Q: How does a binder grip a helical surface where greasy side chains lie among charges of both signs? The target is a Hedgehog/Intein (Hint) domain-containing protein from Rhodovulum: MDFRINFEGCEPVFPQWGPTTGTPDRKAKPMMASLASGFAAGTEIATPDGPRPVETLTVGDPVLTFDNGPQPVRAIQRGVLWRGEVPCPLPLWPLEVPAGALGNATPLTLLPEQSILIESDVAEMLYGSPFVLMPARLMVGLMGIARRAPTDVVEVVMPLFDEPQIAFANGSALVFCRAEAEACSAMPDDADLDVPTVAGYSAPEPRIARVVAQALRITQTDDAVHAA

The starting binder is a nanobody, numbered sequentially along its chain: EVKLVESGGGLVQPGGSLRLSCAASGGISDTLLTGWYRQTPGKQRDLVADILNDGDIDYGDSVKGRFTISRDNTKNTVYLQMNSLKPEDTAVYYCARILVFLPGTRPYFPIYWGQGTQVTVSS

Co-folded model of the target and the binder:
């Protein structure tokens, strides 16, 4: 019953990551939801003054971003993934990301619905772009990434920006951060739920992300370890 | 050389059914994805259905609930069962397969297309 993340100031809204219209040009616009996304507390976010635990960020703090240099935090949402009263259901289990797997210098905990940016020759070959934004759960079974049942309460923190940004986690893992306007589906202007993200890293067609992830599974080699 | 051979197209009345087959012949290669696409004259090919190597399936919105994709790995064949056919389903249907080649340092994902099979649903 209490397996959902409840961000302060928002009612949970389930994402519309379901089926698209079946063509790249006809897709349901993604809706951001609080379920199993955001940063686990202790995640080190790159800032101009060095890495900082995400839970120490405050509104106005600059965060280094992949495409836009330092960007100020406009709002912060906090919540709890799981309270420990019942066994945590498998779809909510955090992912343990070994050092080096996603460019992270130290082990990284990702929530399964957290979007990450993956750079891959496979994506370039299949779709003409080396970058694909995908939910972290699609990487399970690759490069040692695995689901692990939480042993304690998992605090979740979500810094929000004027425009969507890609932050650096635990080194160089590329993690998507939402715009403040996209924080809740109940925002006063629902048109913001339909607007593509800045920098062209909107959530992709869910099928494209799954195809890229499966191609990576087939080609699973030491290339990611070798390159890191 | 991998070849895709489509069969099962034809003329059918509205409400009828057809089953398309896509058999692969030639050398054995790992397959990432097999799909069915359709094209009417002057338009782009539209996704009808695809199946990933792990069995995950996607359908175009206009065919959900009416069409079913399935795979027989022992025959290296993918099927499209088309039920409740409508005049707007009239098109050339193409089978496509994305293969995986691992020639050492860089993977390669060629796409192979069948010749197409005509499906006509007379109004």
């Amino acid at each position: 019953m209490d397996f959902r993340i409840n961000f302060e100031g928002c009612e949970p809204v389930f994402p519309q990551w379901g089926p698209t219209t079946g063509t790249p040009d006809r897709k349901a616009k993604p809706m951001m939801a609080s379920l199993a996304s955001g940063f686990a507390a202790g995640t080190e976010i790159a800032t101009p003054d060095g890495p900082r635990p995400v839970e120490t960020l405050t509104v106005g703090d600059p965060v280094l971003t992949f495409d836009n240099g330092p960007q100020p935090v406009r709002a912060i949402q906090r919540g709890v993934l799981w309270r420990g009263e019942v066994p945590c259901p498998l779809p909510l289990w955090p992912l343990e990301v070994p050092a080096g797997a996603l460019g992270n210098a130290t082990p990284l905990t990702l929530l399964p619905e957290q979007s990450i940016l993956i750079e891959s020759d496979v994506a370039e070959m299949l779709y003409g772009s080396p970058f694909v934004l995908m939910p972290a759960r699609l990487m399970v079974g690759l490069m040692g990434i695995a689901r692990r049942a939480p042993t304690d309460v998992v605090e979740v923190v979500m810094p929000l920006f004027d425009e969507p940004q890609i932050a650096f986690a635990n080194g160089s893992a590329l993690v998507f951060c939402r715009a403040e306007a996209e924080a809740c589906s109940a925002m006063p202007d629902d048109a913001d739920l339909d607007v593509p993200t800045v920098a062209g890293y909107s959530a992709p067609e869910p099928r494209i992300a799954r195809v890229v992830a499966q191609a990576l599974r087939i080609t699973q080699t030491d290339d990611a370890v070798h390159a890191a | 050389e991998v070849k895709l051979v489509e069969s099962g197209g034809g003329l059918v009345q509205p409400g009828g059914s057809l089953r398309l087959s896509c058999a692969a012949s030639g050398g054995i290669s790992d397959t990432l994805l097999t799909g069915w696409y359709r094209q009417t004259p002057g338009k782009q090919r539209d996704l009808v259905a695809d199946i990933l190597n792990d069995g995950d399936i996607d359908y175009g919105d206009s065919v959900k609930g009416r069409f079913t994709i399935s795979r027989d790995n022992t025959k290296n064949t993918v099927y499209l069962q088309m039920n409740s056919l409508k005049p707007e389903d009239t098109a050339v249907y193409y089978c496509a397969r994305i293969l995986v080649f691992l020639p050492g340092t860089r993977p390669y994902f060629p796409i192979y297309w069948g010749q197409g099979t005509q499906v006509t649903v007379s109004s």

A: It has to cover the nonpolar surface without burying unpaired charges. The structures here are modelled, so every effect on binding is a prediction, not a measurement.

Q: Does the step D58→G with F109→Y favour binding or disfavour it?

A: It is predicted to disfavour it, so the starting design remains the current lead. D58 in CDR2 rests against target R207, and F109 in CDR3 covers target V122, M125, L126 and A215. The variant has no reliable pose. An added hydroxyl may suit that greasy patch poorly, but neither mutation is tested alone.

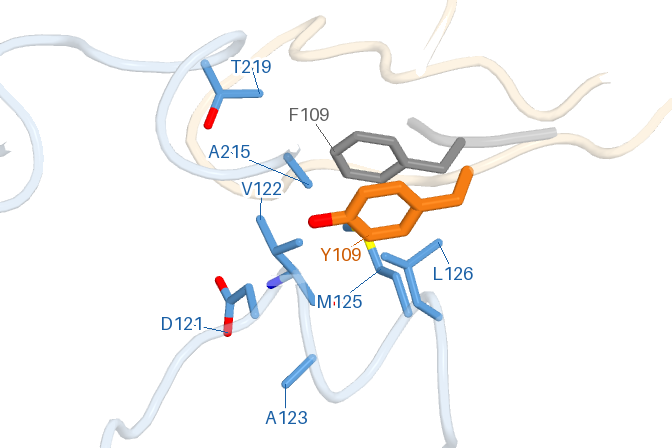
F109→Y overlaid on the earlier pose near target V122, M125 and L126, with the old side chain gray, the new one orange and target residues blue. Each close-up shows one of several predicted models, with close polar atoms joined by dashes; the description keeps to bonds found in a majority of the models.

Q: What would you anticipate from L32→D?

A: A predicted decline, so it is dropped. L32 in CDR1 lies against target V211, Q214 and A215, and the aspartate variant cannot be placed with confidence. Burying a carboxylate on this largely nonpolar surface is probably costly.

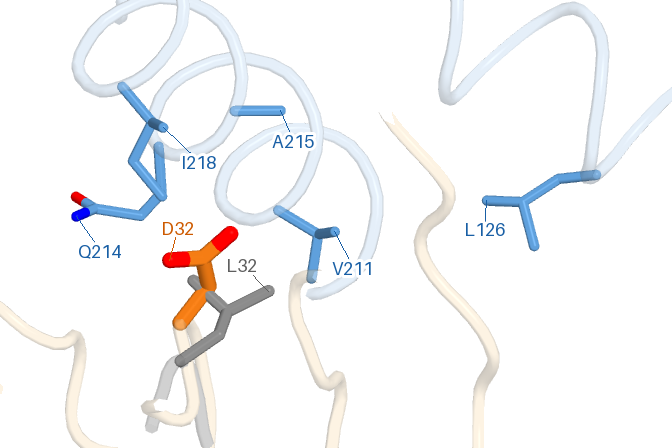
L32→D beside target V211, Q214 and A215.

Q: Is binding enhanced by D58→G with L102→R?

A: Yes, it is predicted to be, and this becomes the current lead. L102 in CDR3 only grazes target I218, whereas arginine forms a salt bridge with target D222. G58 gives up most of the contact with target R207, and the pose shifts. The new charge pair is a plausible cause, though it is not isolated.

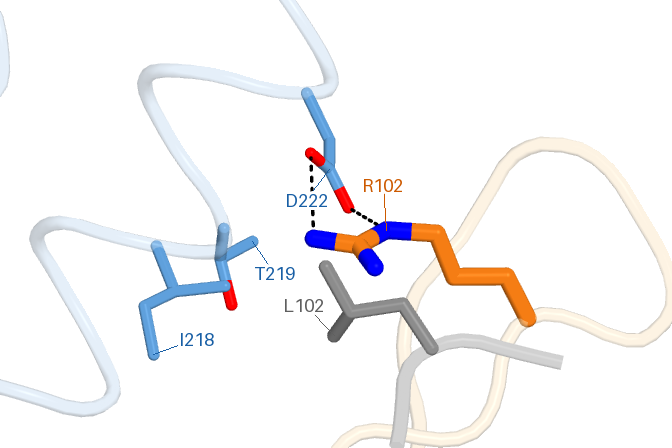
L102→R beside target I218, T219 and D222.

Q: My colleague thinks D30→R, V100→Y, F109→H and P110→E together weaken binding. Is that so?

A: No, modelled binding is stronger, and all four carry forward. Position 30 in CDR1 goes from no stable contact to a salt bridge with target D222. Y100 keeps valine's contact with target I218, adds T219 and hydrogen-bonds to D222. H109 still sits on target V122 and A215 but adds hydrogen bonds to D121. E110 only brushes target M125, where proline has no steady partner. Together they seem to complement the target's acids better.

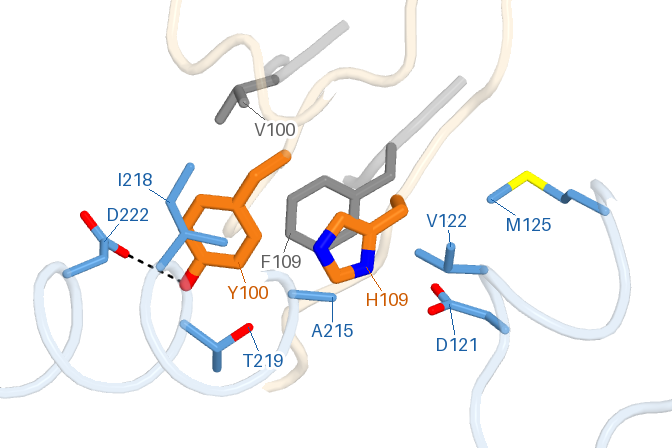
F109→H and V100→Y among target D121, V122, I218 and D222.

Q: True or false: D54→N makes the nanobody a weaker binder.

A: False; it is predicted to bind more strongly and becomes the current lead. D54 in CDR2 already leans on target Q214, and asparagine adds a hydrogen bond to it. An amide can donate as well as accept, and is cheaper to take out of water than a carboxylate, which may explain the gain.

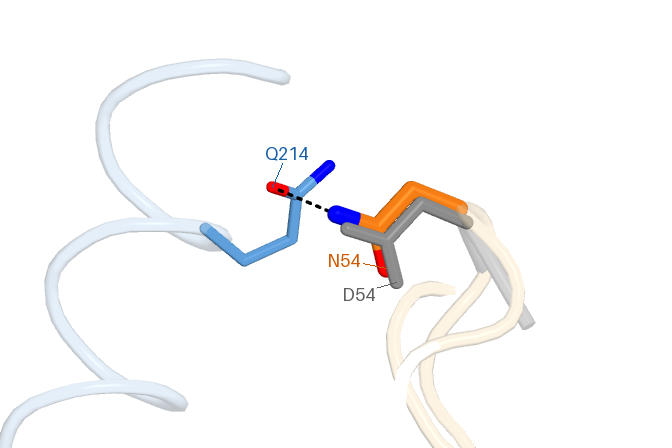
D54→N beside target Q214.

Q: Does R102→Q with H109→I help binding or hinder it?

A: It is predicted to hinder it greatly, and the current lead stays. R102 pairs with target D222 and D223, while H109 hydrogen-bonds to target D121. No dependable pose emerges, but glutamine lacks the charge and isoleucine's side chain cannot hydrogen-bond, so either loss could matter.

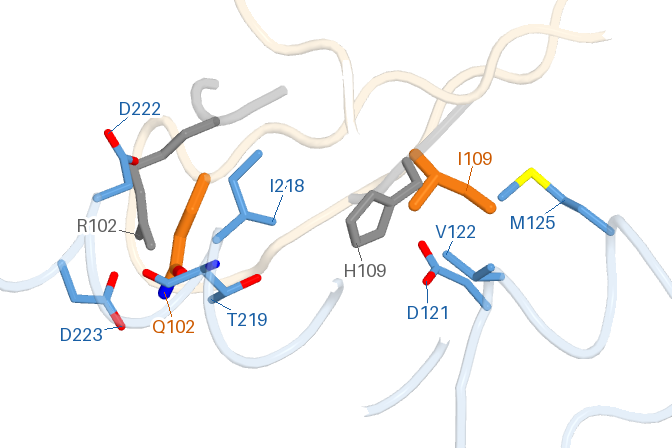
H109→I and R102→Q overlaid on the earlier pose near target D121, D222 and D223.

Q: If you tried L32→I, D50→G, I57→Y and Y108→F, what would you expect?

A: A large predicted decline, so none is kept. L32 now nestles against target V122, Q214 and A215, and D50 in CDR2 forms a salt bridge with target R207. Binder I57 and Y108 hardly reach the target. The new pose is uncertain, but the lost charge and altered branching at 32 are the likelier causes.

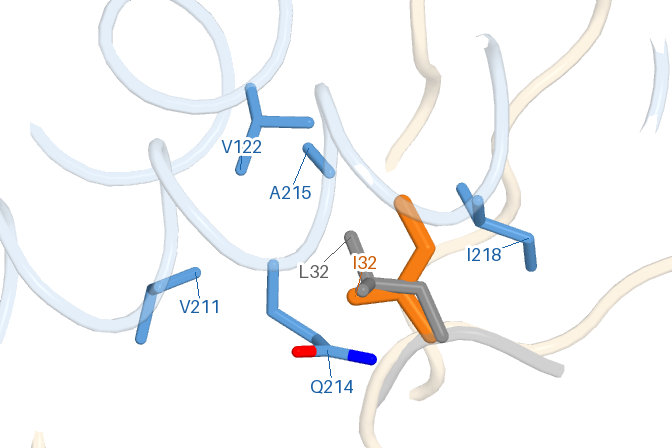
L32→I overlaid on the earlier pose near target V122, Q214 and A215.

Q: Do T31→S, L32→V, I98→L and I111→T enhance binding?

A: No, computed binding is greatly diminished, and the step is discarded. T31 is peripheral, but I98 and I111 in CDR3 join L32 in covering target V122, M125 and L126. Shrinking or reshaping them may loosen this hydrophobic cluster, though there is no trustworthy pose to show it.

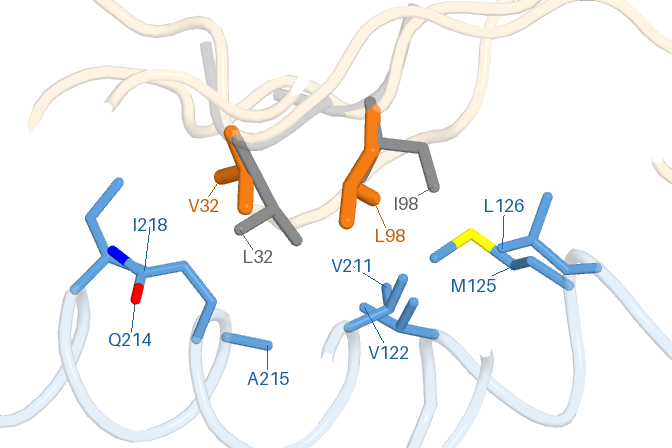
L32→V and I98→L overlaid on the earlier pose near target V122, L126 and A215.

Q: Would D56→S with P107→M bind more poorly than the current lead, as my colleague suspects?

A: Yes, the prediction agrees, so both are dropped. D56 in CDR2 holds target R207 through a salt bridge and a backbone hydrogen bond. Serine bonds to target R210 instead, and binder D50 and L52 also move from R207 to R210. M107 keeps proline's contact with target T219 and adds D222, apparently too little to compensate.

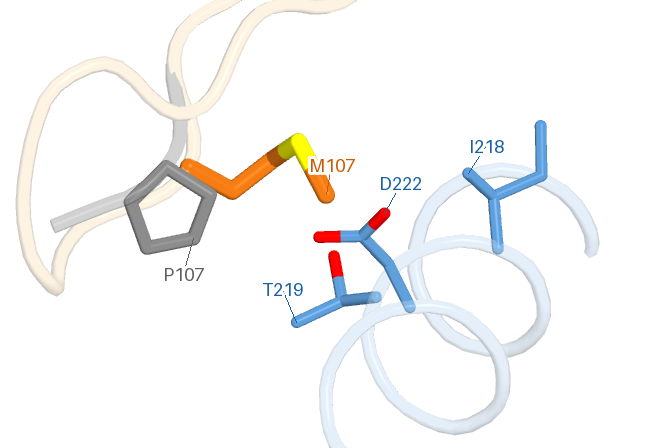
P107→M beside target I218, T219 and D222.

Q: True or false: I57→T, P107→K, H109→Y and I111→M weaken binding.

A: True, by a large predicted margin, and the current lead stands. K107 gains a salt bridge with target D223, and position 57 remains marginal. However, Y109 trades the hydrogen bonds to target D121 for one to the A215 backbone, and M111 largely withdraws from target M125 and L126. Those losses seem to outweigh the new charge pair.

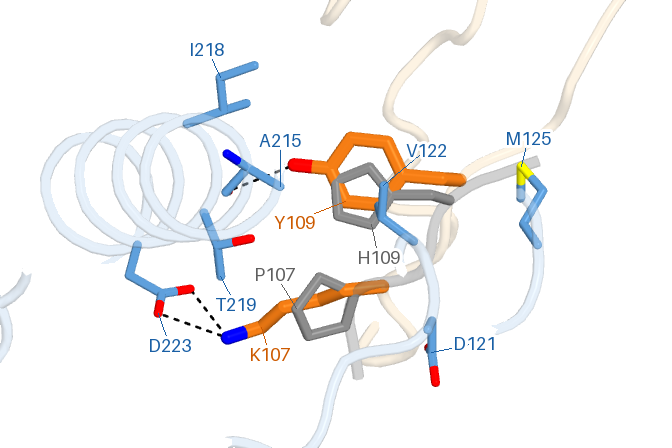
H109→Y and P107→K among target D121, A215 and D223.

Q: Do L52→F, I57→L, I98→V and Y100→L favour binding or disfavour it?

A: Neither, it seems from the prediction, so the current lead is retained. In a shifted pose, F52 leaves target R207 and reaches A215 and I218, while L57 stays peripheral. V98 loses target V122, L100 keeps only target T219, and binder R30 loses its salt bridge. Fresh contacts, including framework L47 on target I208, may balance the losses.

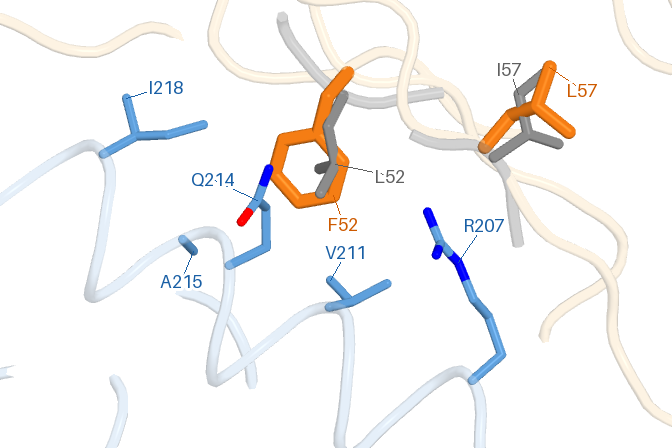
L52→F and I57→L near target R207, V211 and Q214, with the old binder overlaid on the new pose.

Q: What outcome would you anticipate for L32→F?

A: A decline in predicted binding, so leucine stays. The ring keeps leucine's partners and adds target V211 and I218, but binder R30 loses target D222 and binder L33 loses target V211. The extra bulk probably displaces its CDR1 neighbours, so touching more need not mean fitting better.

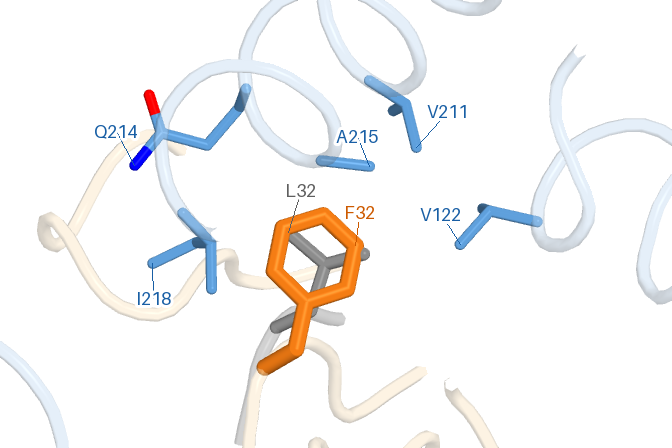
L32→F among target V122, V211, A215 and I218.

Q: Is binding enhanced by R30→N, T31→H, L52→Q and N54→T?

A: No, it is predicted to fall sharply, and none carries forward. N30 loses the bridge to target D222, while H31 stays marginal. Q52 gives up target R207 and V211, and T54 only skims target Q214. Binder N53 and D56 also lose their bonds to Q214 and R207, suggesting that much of CDR2 loosens.

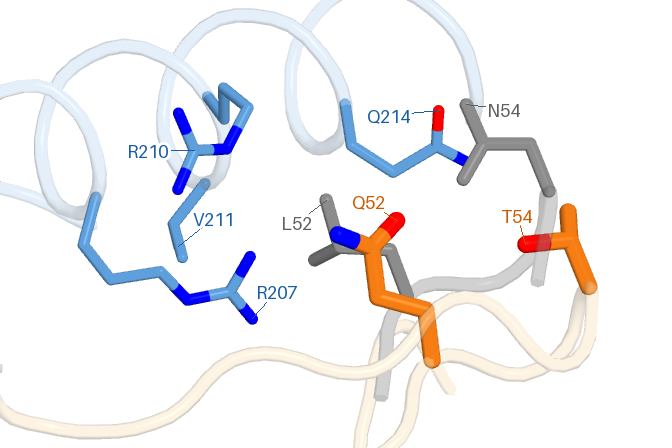
L52→Q and N54→T beside target R207, V211 and Q214.

Q: My colleague expects poorer binding from L33→V, Y100→T, R102→N and H109→Y. Do you agree?

A: Yes, modelled binding is far poorer, and the step is rejected. V33 scarcely reaches target V211. T100 and N102 lose their bonds to target D222, as does binder R30, and Y109 hydrogen-bonds to target T219 instead of D121. Leaving those acids without partners is the likely cost.

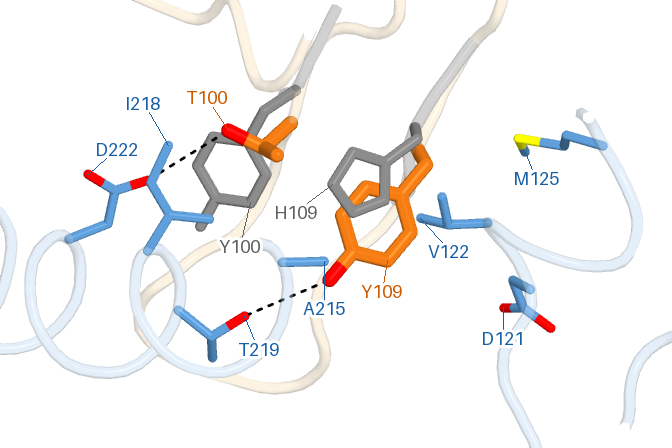
H109→Y and Y100→T among target D121, I218, T219 and D222.

Q: Which design comes out best?

A: The one carrying D30→R, D54→N, D58→G, V100→Y, L102→R, F109→H and P110→E, which has a confidently modelled interface and is predicted to bind far better than the start: EVKLVESGGGLVQPGGSLRLSCAASGGISRTLLTGWYRQTPGKQRDLVADILNNGDIGYGDSVKGRFTISRDNTKNTVYLQMNSLKPEDTAVYYCARILYFRPGTRPYHEIYWGQGTQVTVSS

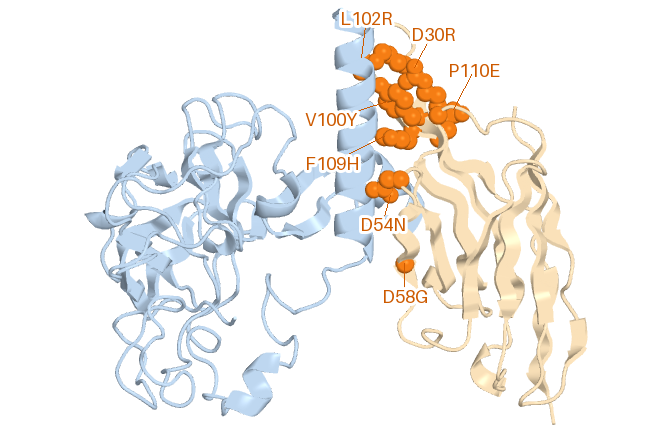
The final complex, with the target pale blue, the binder pale orange and side chains that differ from the start as orange spheres.

Q: What does this target want from a binder?

A: The predictions favour a hydrophobic centre with matched polar partners around it. Binder L32, L33, I98 and I111 cover target V122, M125, L126, V211 and A215. Arginines at binder 30 and 102, with tyrosine at 100, meet the acidic patch around target D222, and histidine at 109 bonds to target D121. Binder aspartates 50 and 56 hold target R207, while a neutral amide at 54 suits target Q214.

They disfavour aspartate or an aromatic ring like phenylalanine's at binder 32, and combinations that replace H109, remove the charge at 50, 56 or 102, or trim both 32 and 111. Only positions 32 and 54 are changed alone, so the other preferences are inferred from grouped mutations.